Substitutions in a minibinder against a bacterial DUF1820 domain-containing protein

Target sequence: MSLKKTYKVIFYNNEDIYEIYASHVYPSELYGFIEVEQLLFGEKSQLLVDPSEERLKNEFTGVKRTYIPMNAIVRIDEVEQEGTPKISGSRSSVASFPSGGRPDKS

Starting binder sequence: HARRRYGYSRAQQYRIARRMFQLARLHGLAGTPEFERARELFERAEANGEDADEVIEILQRAIRRAR

Modelled complex:
């Protein structure tokens, strides 16, 4: 019996775009919110450490569920397998993209 | 009616309702009696410019009970 579904949830959080994977996505009792539970982070991190995934794992450490406003949701997909969670913070730097890629960053 | 209260506008409520129907389908509830009742109520609410609070509540409960 196929029991495990994987959802990709893409949403805005403070001008960043978050992509997270979870096995449980439900409307909240809090009107206008979605609850996301059982976040999935790659078990394959022992081969490579993805900095974006590592940042997300740290941010969600200890989080059993998170509440996302429905109007912040870009999309929700049921997917065959989990991908790499990430934050596209560079998207929030669109204004700096044409200025030469921030030569003095780090 | 364009005036907003400190909540969701009518248009925002209808968008939330549509997201709730999407979530219900993701949870396999399409065609169930509660789903179809919610759909009928939503069609009436849109036709009459009424709020979708009951529709959202029905779907919310149905999805959470199915988890």

All structures and binding changes described here come from computational prediction, and none has been measured.

1. Gln22→Trp replaces a residue in the binder's first helix that only grazes the target's Ile76. The substitution is predicted to diminish binding, and the starting design is kept. No reliable binding pose emerges, perhaps because the large indole ring is hard to accommodate here.

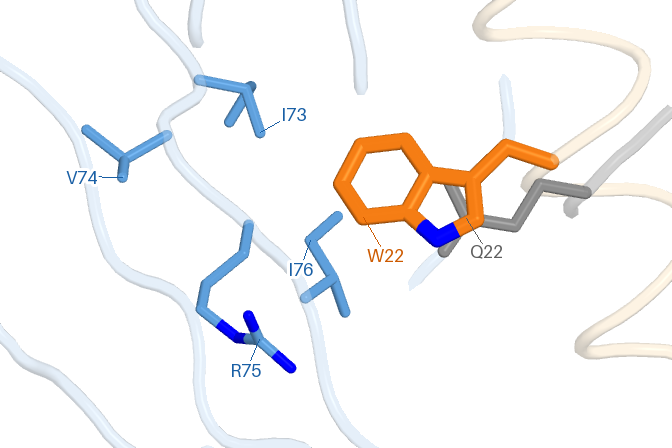
Gln22→Trp near the target's Arg75 and Ile76, with the old side chain in gray, the new one in orange and target residues in blue. These views use one predicted model apiece and draw its polar contacts as dashes; a bond that most other predictions lack is treated as absent in the text.

2. Arg67→Leu changes the binder's last residue, which lies in a loop against the target's Tyr26. The modelled interaction gets much weaker, and the binder has no dependable placement. Leucine may lack the reach or the charge that lets arginine lie favorably against an aromatic ring.

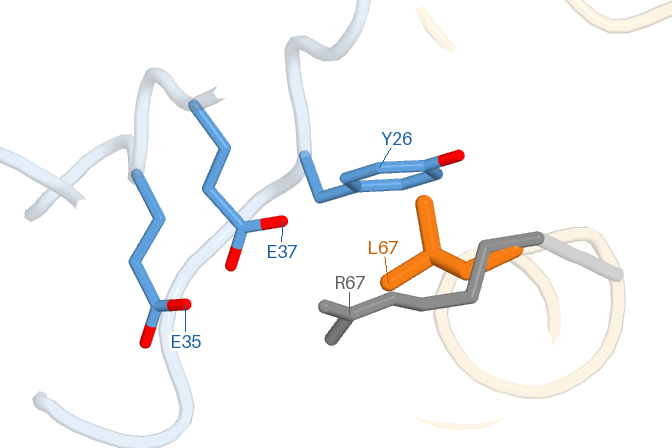
Arg67→Leu, laid onto the earlier design's pose, near the target's Tyr26, Glu35 and Glu37.

3. Arg19→Val alters a first-helix residue that rests on the target's Met70 and Ile73. This design is predicted to bind far more tightly and becomes the best design so far. Valine keeps both contacts, although the binder's Leu23 leaves the target's Ile34. A compact hydrocarbon side chain probably suits these nonpolar partners better than a long, charged one.

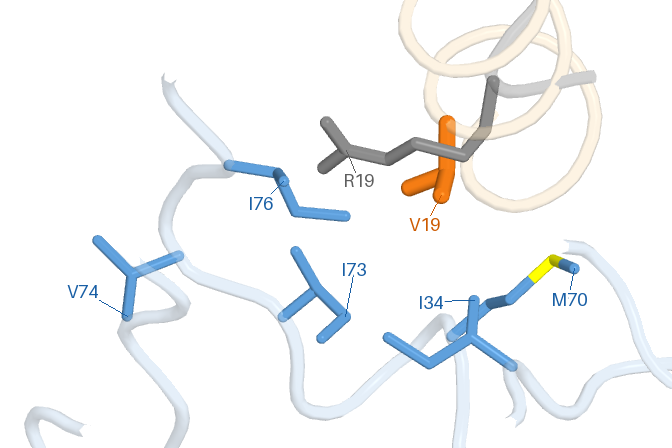
Arg19→Val beside the target's Ile34, Met70 and Ile73.

4. Tyr8→Phe removes the hydroxyl from a binder loop residue that packs against the target's Tyr31 and hydrogen-bonds to its backbone. The change is predicted to be highly damaging. Phenylalanine touches the target's Tyr31 and Gly32, and the binder's Tyr6 also reaches Tyr31, but the hydrogen bond is gone. The extra packing apparently cannot replace it.

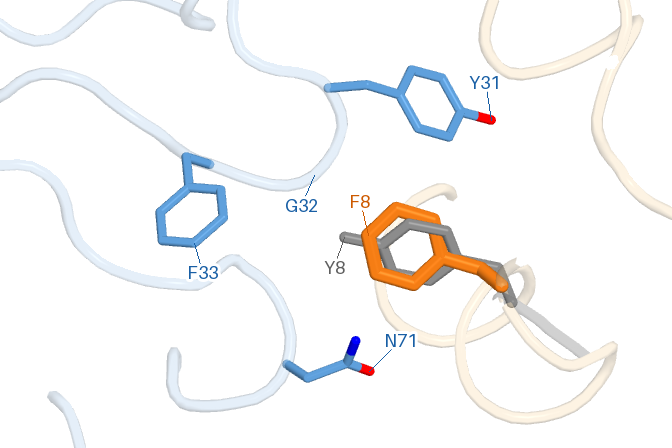
Tyr8→Phe beside the target's Tyr31 and Gly32.

5. Gln12→Asn shortens a first-helix side chain that contacts the target's Asn71. Binding is predicted to diminish sharply. Asn12 retains the contact, but the binder's Arg15 loses its hydrogen bond to Asn71, suggesting that glutamine's extra length supports this polar arrangement.

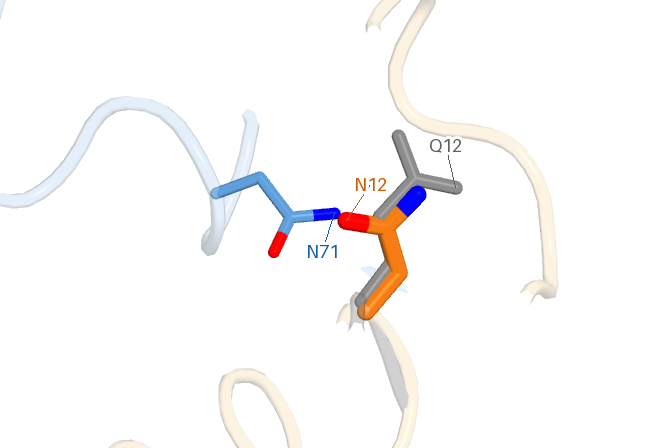
Gln12→Asn beside the target's Asn71.

6. Leu26→Ile reshapes a first-helix residue lying against the target's strand residues Tyr7 and Ile76. The modelled interaction gets stronger, and the substitution is carried forward with Val19. Ile26 keeps the Tyr7 contact, while the binder's Leu23 gains one with Ile76. The binder's Gln22 no longer packs on Ile76, and its Arg64 loses a salt bridge to the target's Glu29. Branching nearer the backbone may seat the helix better, though the contacts alone do not explain the gain.

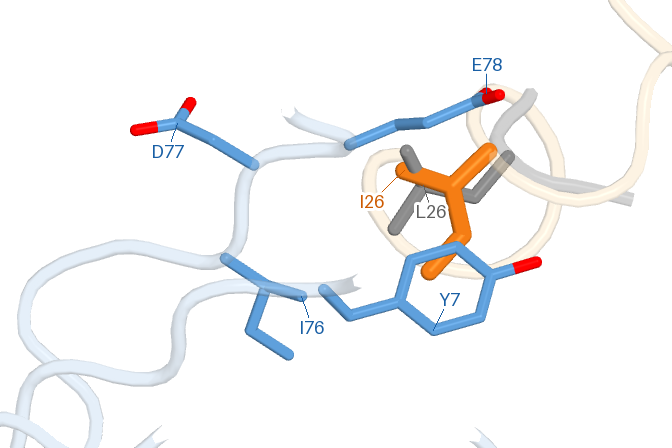
Leu26→Ile beside the target's Tyr7 and Ile76.

7. Leu23→His affects a first-helix residue that touches the target's Pro27 and Ile76. It is expected to hurt binding considerably, and no trustworthy pose is found. A polar imidazole is probably a poor match for two nonpolar partners.

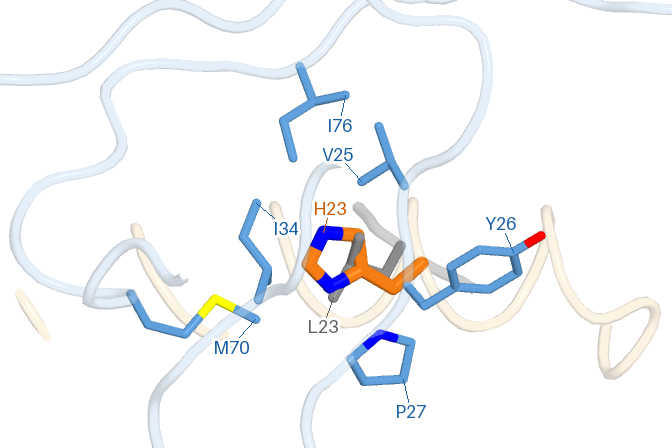
Leu23→His near the target's Pro27, Ile34 and Ile76.

8. Leu23→Ala trims the same side chain, again in contact with the target's Pro27 and Ile76, to a methyl group. The design is predicted to bind far more weakly, and its placement is uncertain. Alanine is likely too small to bridge the two residues, so being nonpolar seems insufficient.

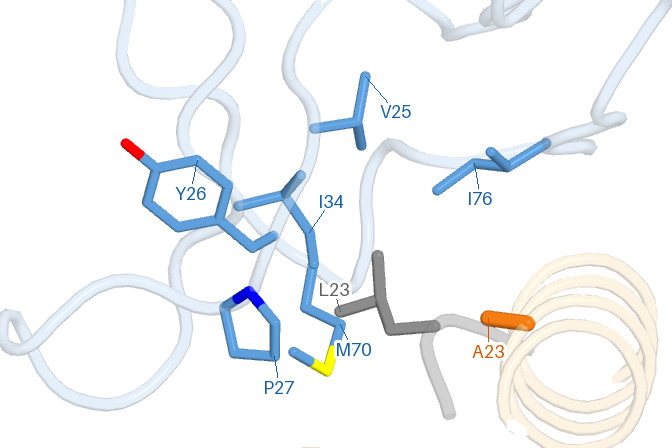
Leu23→Ala near the target's Pro27, Ile34 and Ile76.

9. Gln13→Phe + His27→Ile changes two first-helix residues. Gln13 only brushes the target's Tyr31, while His27 packs against the target's Tyr26 and hydrogen-bonds to the backbone of Val25. The pair is predicted to be very damaging. Phe13 rests on Tyr31 and the binder's Arg64 regains its salt bridge, but Ile27 makes no lasting contact. Losing histidine's hydrogen bond is a plausible cause, although the two effects cannot be separated.

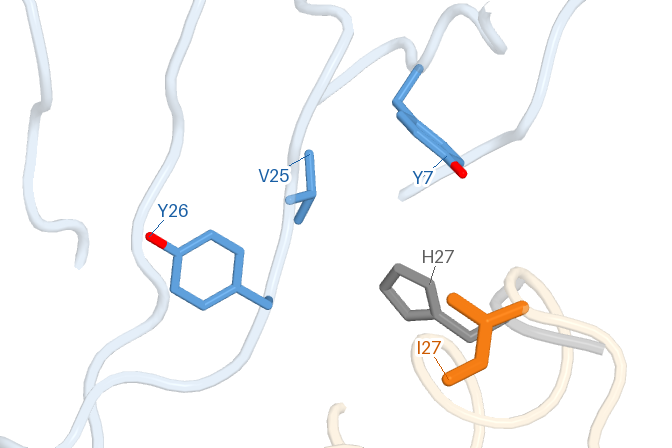
His27→Ile near the target's Tyr7, Val25 and Tyr26.

10. Ile26→Gly removes the binder side chain that lies against the target's Tyr7. The modelled interaction becomes markedly weaker. The backbone of Gly26 hydrogen-bonds to the target's Lys5 and Tyr7, but this probably cannot offset the lost packing and glycine's tendency to loosen a helix.

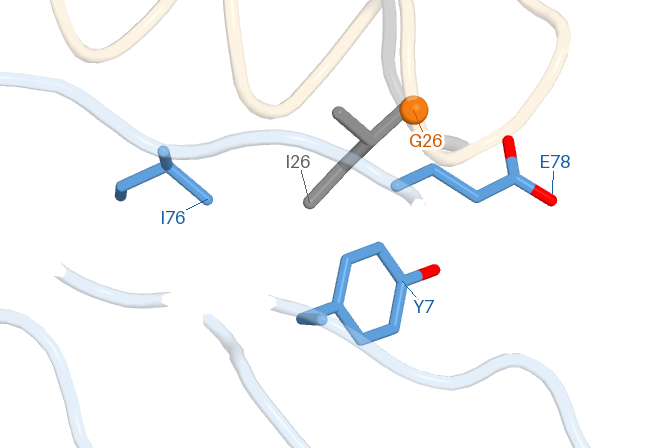
Ile26→Gly near the target's Tyr7, Ile76 and Glu78.

11. Leu23→Tyr + Arg67→Lys replaces the binder's contact with the target's Pro27 and Ile76, along with its terminal contact with Tyr26. Together they are expected to hurt binding badly, and no reliable pose is obtained. Tyrosine may be too bulky, or lysine may pack less well than arginine; either could be responsible.

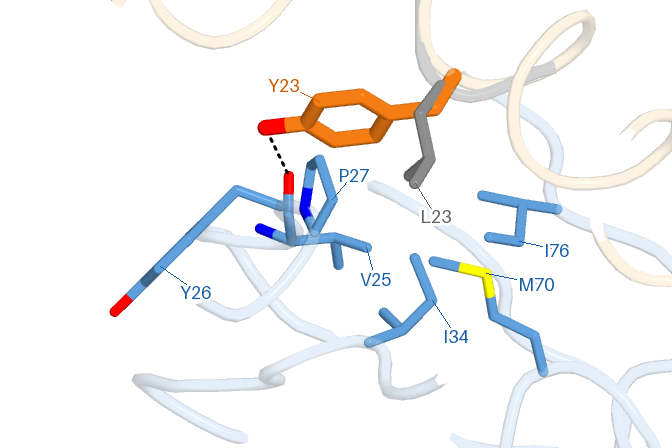
Leu23→Tyr near the target's Pro27, Ile34 and Ile76.

12. Gln60→Ile changes a residue in the binder's third helix that hydrogen-bonds to the backbone of the target's Ser28. This is predicted to diminish binding greatly, leaving the binder's position unresolved. Isoleucine's side chain cannot form that bond, which may help anchor the helix to the target's loop.

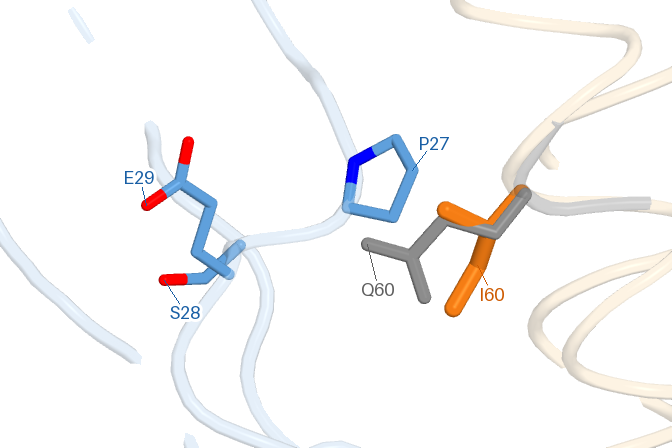
Gln60→Ile, laid onto the earlier design's pose, near the target's Pro27, Ser28 and Glu29.

13. Leu23→Ile + Ile56→Trp alters the first-helix contact with the target's Pro27 and Ile76 and a third-helix contact with its Tyr31. The combination is predicted to boost binding, and both join Val19 and Ile26 in the best design so far. Ile23 keeps leucine's partners and adds the target's Tyr26, while Trp56 stays on Tyr31. The binder's Ile26 now also reaches Val25 and Ile76, and its His27 reaches Tyr7. Closer first-helix packing and a broader aromatic face may both contribute, but neither substitution is tested alone.

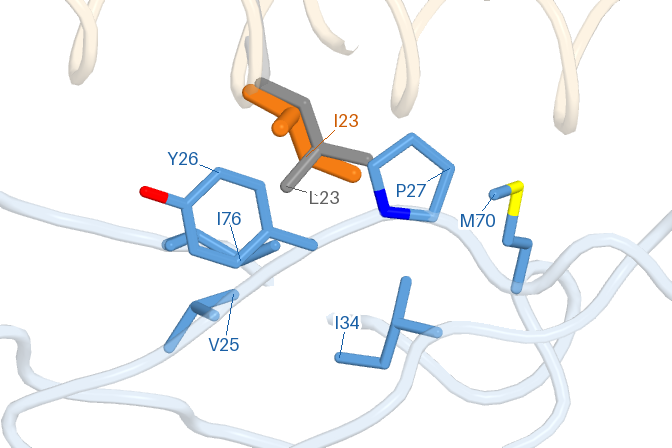
Leu23→Ile among the target's Tyr26, Pro27 and Ile76.

14. Ile26→Leu + Ile63→Val changes two binder isoleucines. The first touches the target's Tyr7, Val25 and Ile76, and the second, in the third helix, touches Tyr26 and Pro27. The design is predicted to bind more weakly. Leu26 loses Val25 and Val63 loses Tyr26, while the binder's Ile23 leaves Tyr26 and Pro27 and its His27 leaves Tyr7. New contacts from the binder's Ile16 and Trp56 seem not to make up for this looser packing.

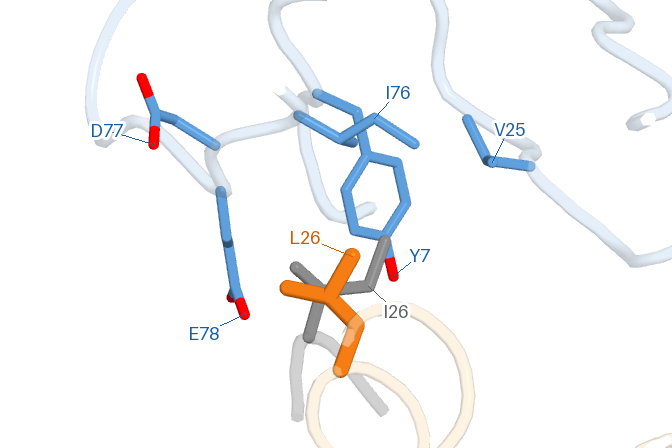
Ile26→Leu beside the target's Tyr7, Val25 and Ile76.

15. Ile26→Leu + Asp53→Ala pairs the same change against the target's Tyr7, Val25 and Ile76 with one at a third-helix residue that now has no persistent target contact. The modelled interaction gets far weaker. Leu26 again loses Val25, and the binder's Ile23 and His27 lose Tyr26 and Tyr7, respectively, though Trp56 gains the target's Met70. Ala53 makes no stable contact either, so the contacts do not explain why the drop exceeds that of design 14.

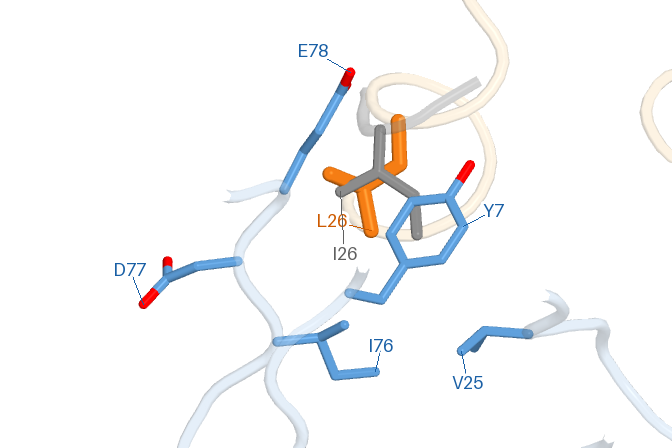
Ile26→Leu, from the design that includes Asp53→Ala, beside the target's Tyr7, Val25 and Ile76.

16. Ile23→Leu + His27→Leu changes residues one helical turn apart. Ile23 touches the target's Tyr26, Pro27 and Ile76, while His27 touches Tyr7 and Tyr26 and hydrogen-bonds to the Val25 backbone. The pair is predicted to be severely damaging. Leu23 trades Tyr26 for Ile34, Leu27 only skims Tyr7 and Val25, and the binder's Ile26 and Gln60 each lose a packing contact. As in design 9, the missing histidine bond is a likely contributor, though its effect is not isolated.

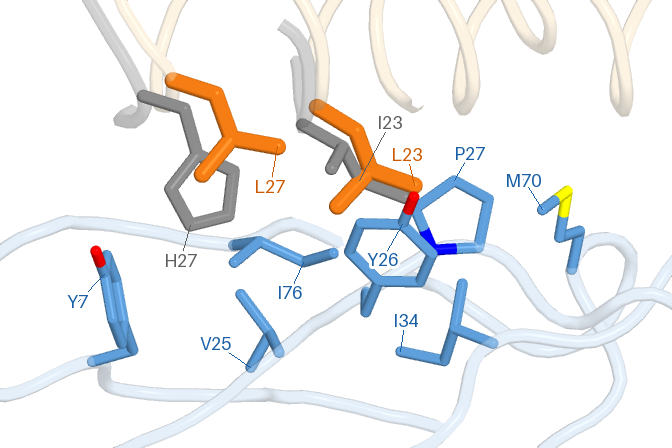
Ile23→Leu + His27→Leu near the target's Tyr7, Val25, Tyr26, Pro27 and Ile76.

17. Gln22→Phe replaces a binder residue that now hydrogen-bonds to the backbone of the target's Ile76. The substitution is expected to hurt binding. Phe22 packs against Ile76 instead, while the binder's Val19 loses Ile73 and its Ile26 loses Val25 and Ile76. Taken with design 1, this suggests that a bulky ring here disturbs the neighboring packing.

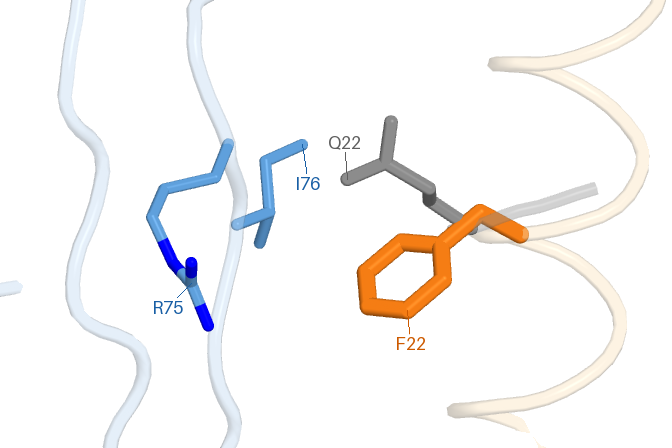
Gln22→Phe beside the target's Arg75 and Ile76.

The best design overall is design 13, which carries Arg19→Val + Leu23→Ile + Leu26→Ile + Ile56→Trp. It is predicted to bind far more tightly than the starting design, and its interface is modelled with confidence.

Final binder sequence: HARRRYGYSRAQQYRIARVMFQIARIHGLAGTPEFERARELFERAEANGEDADEVWEILQRAIRRAR

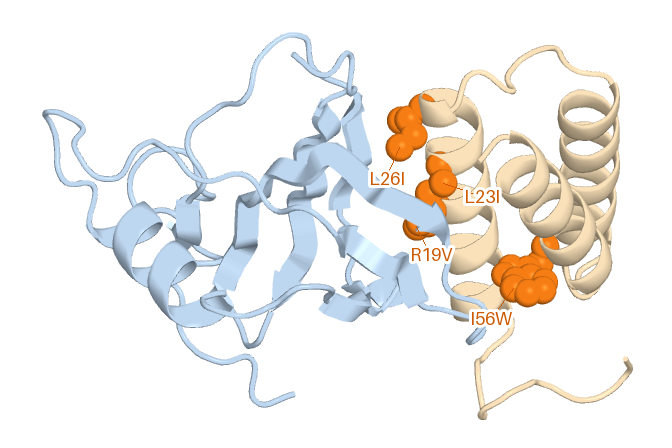
The whole final complex, with the target in pale blue, the binder in pale orange and side chains that differ from the start as orange spheres.

Against this target, the predictions favor branched aliphatic side chains along the binder's first helix: valine at 19 against the target's Met70 and Ile73, isoleucine or leucine at 23 against Pro27 and Ile76, and isoleucine at 26 against Tyr7, Val25 and Ile76. The binder's Ile16, Met20 and Ile63 extend this nonpolar surface, and its Trp56 covers the target's Tyr31, although their individual contributions are untested.

Around this core, the predictions favor polar side chains that can reach the target's backbone: Tyr8 near Tyr31, Gln22 at Ile76, Gln60 at Ser28 and, on evidence from paired substitutions only, His27 at Val25. They also favor keeping the binder's Gln12 beside Arg15 at the target's Asn71, and its Arg67 against Tyr26. The changes they disfavor are arginine at 19, large aromatics at 22, small or polar residues at 23, glycine at 26, and trading a backbone hydrogen bond for a purely nonpolar side chain.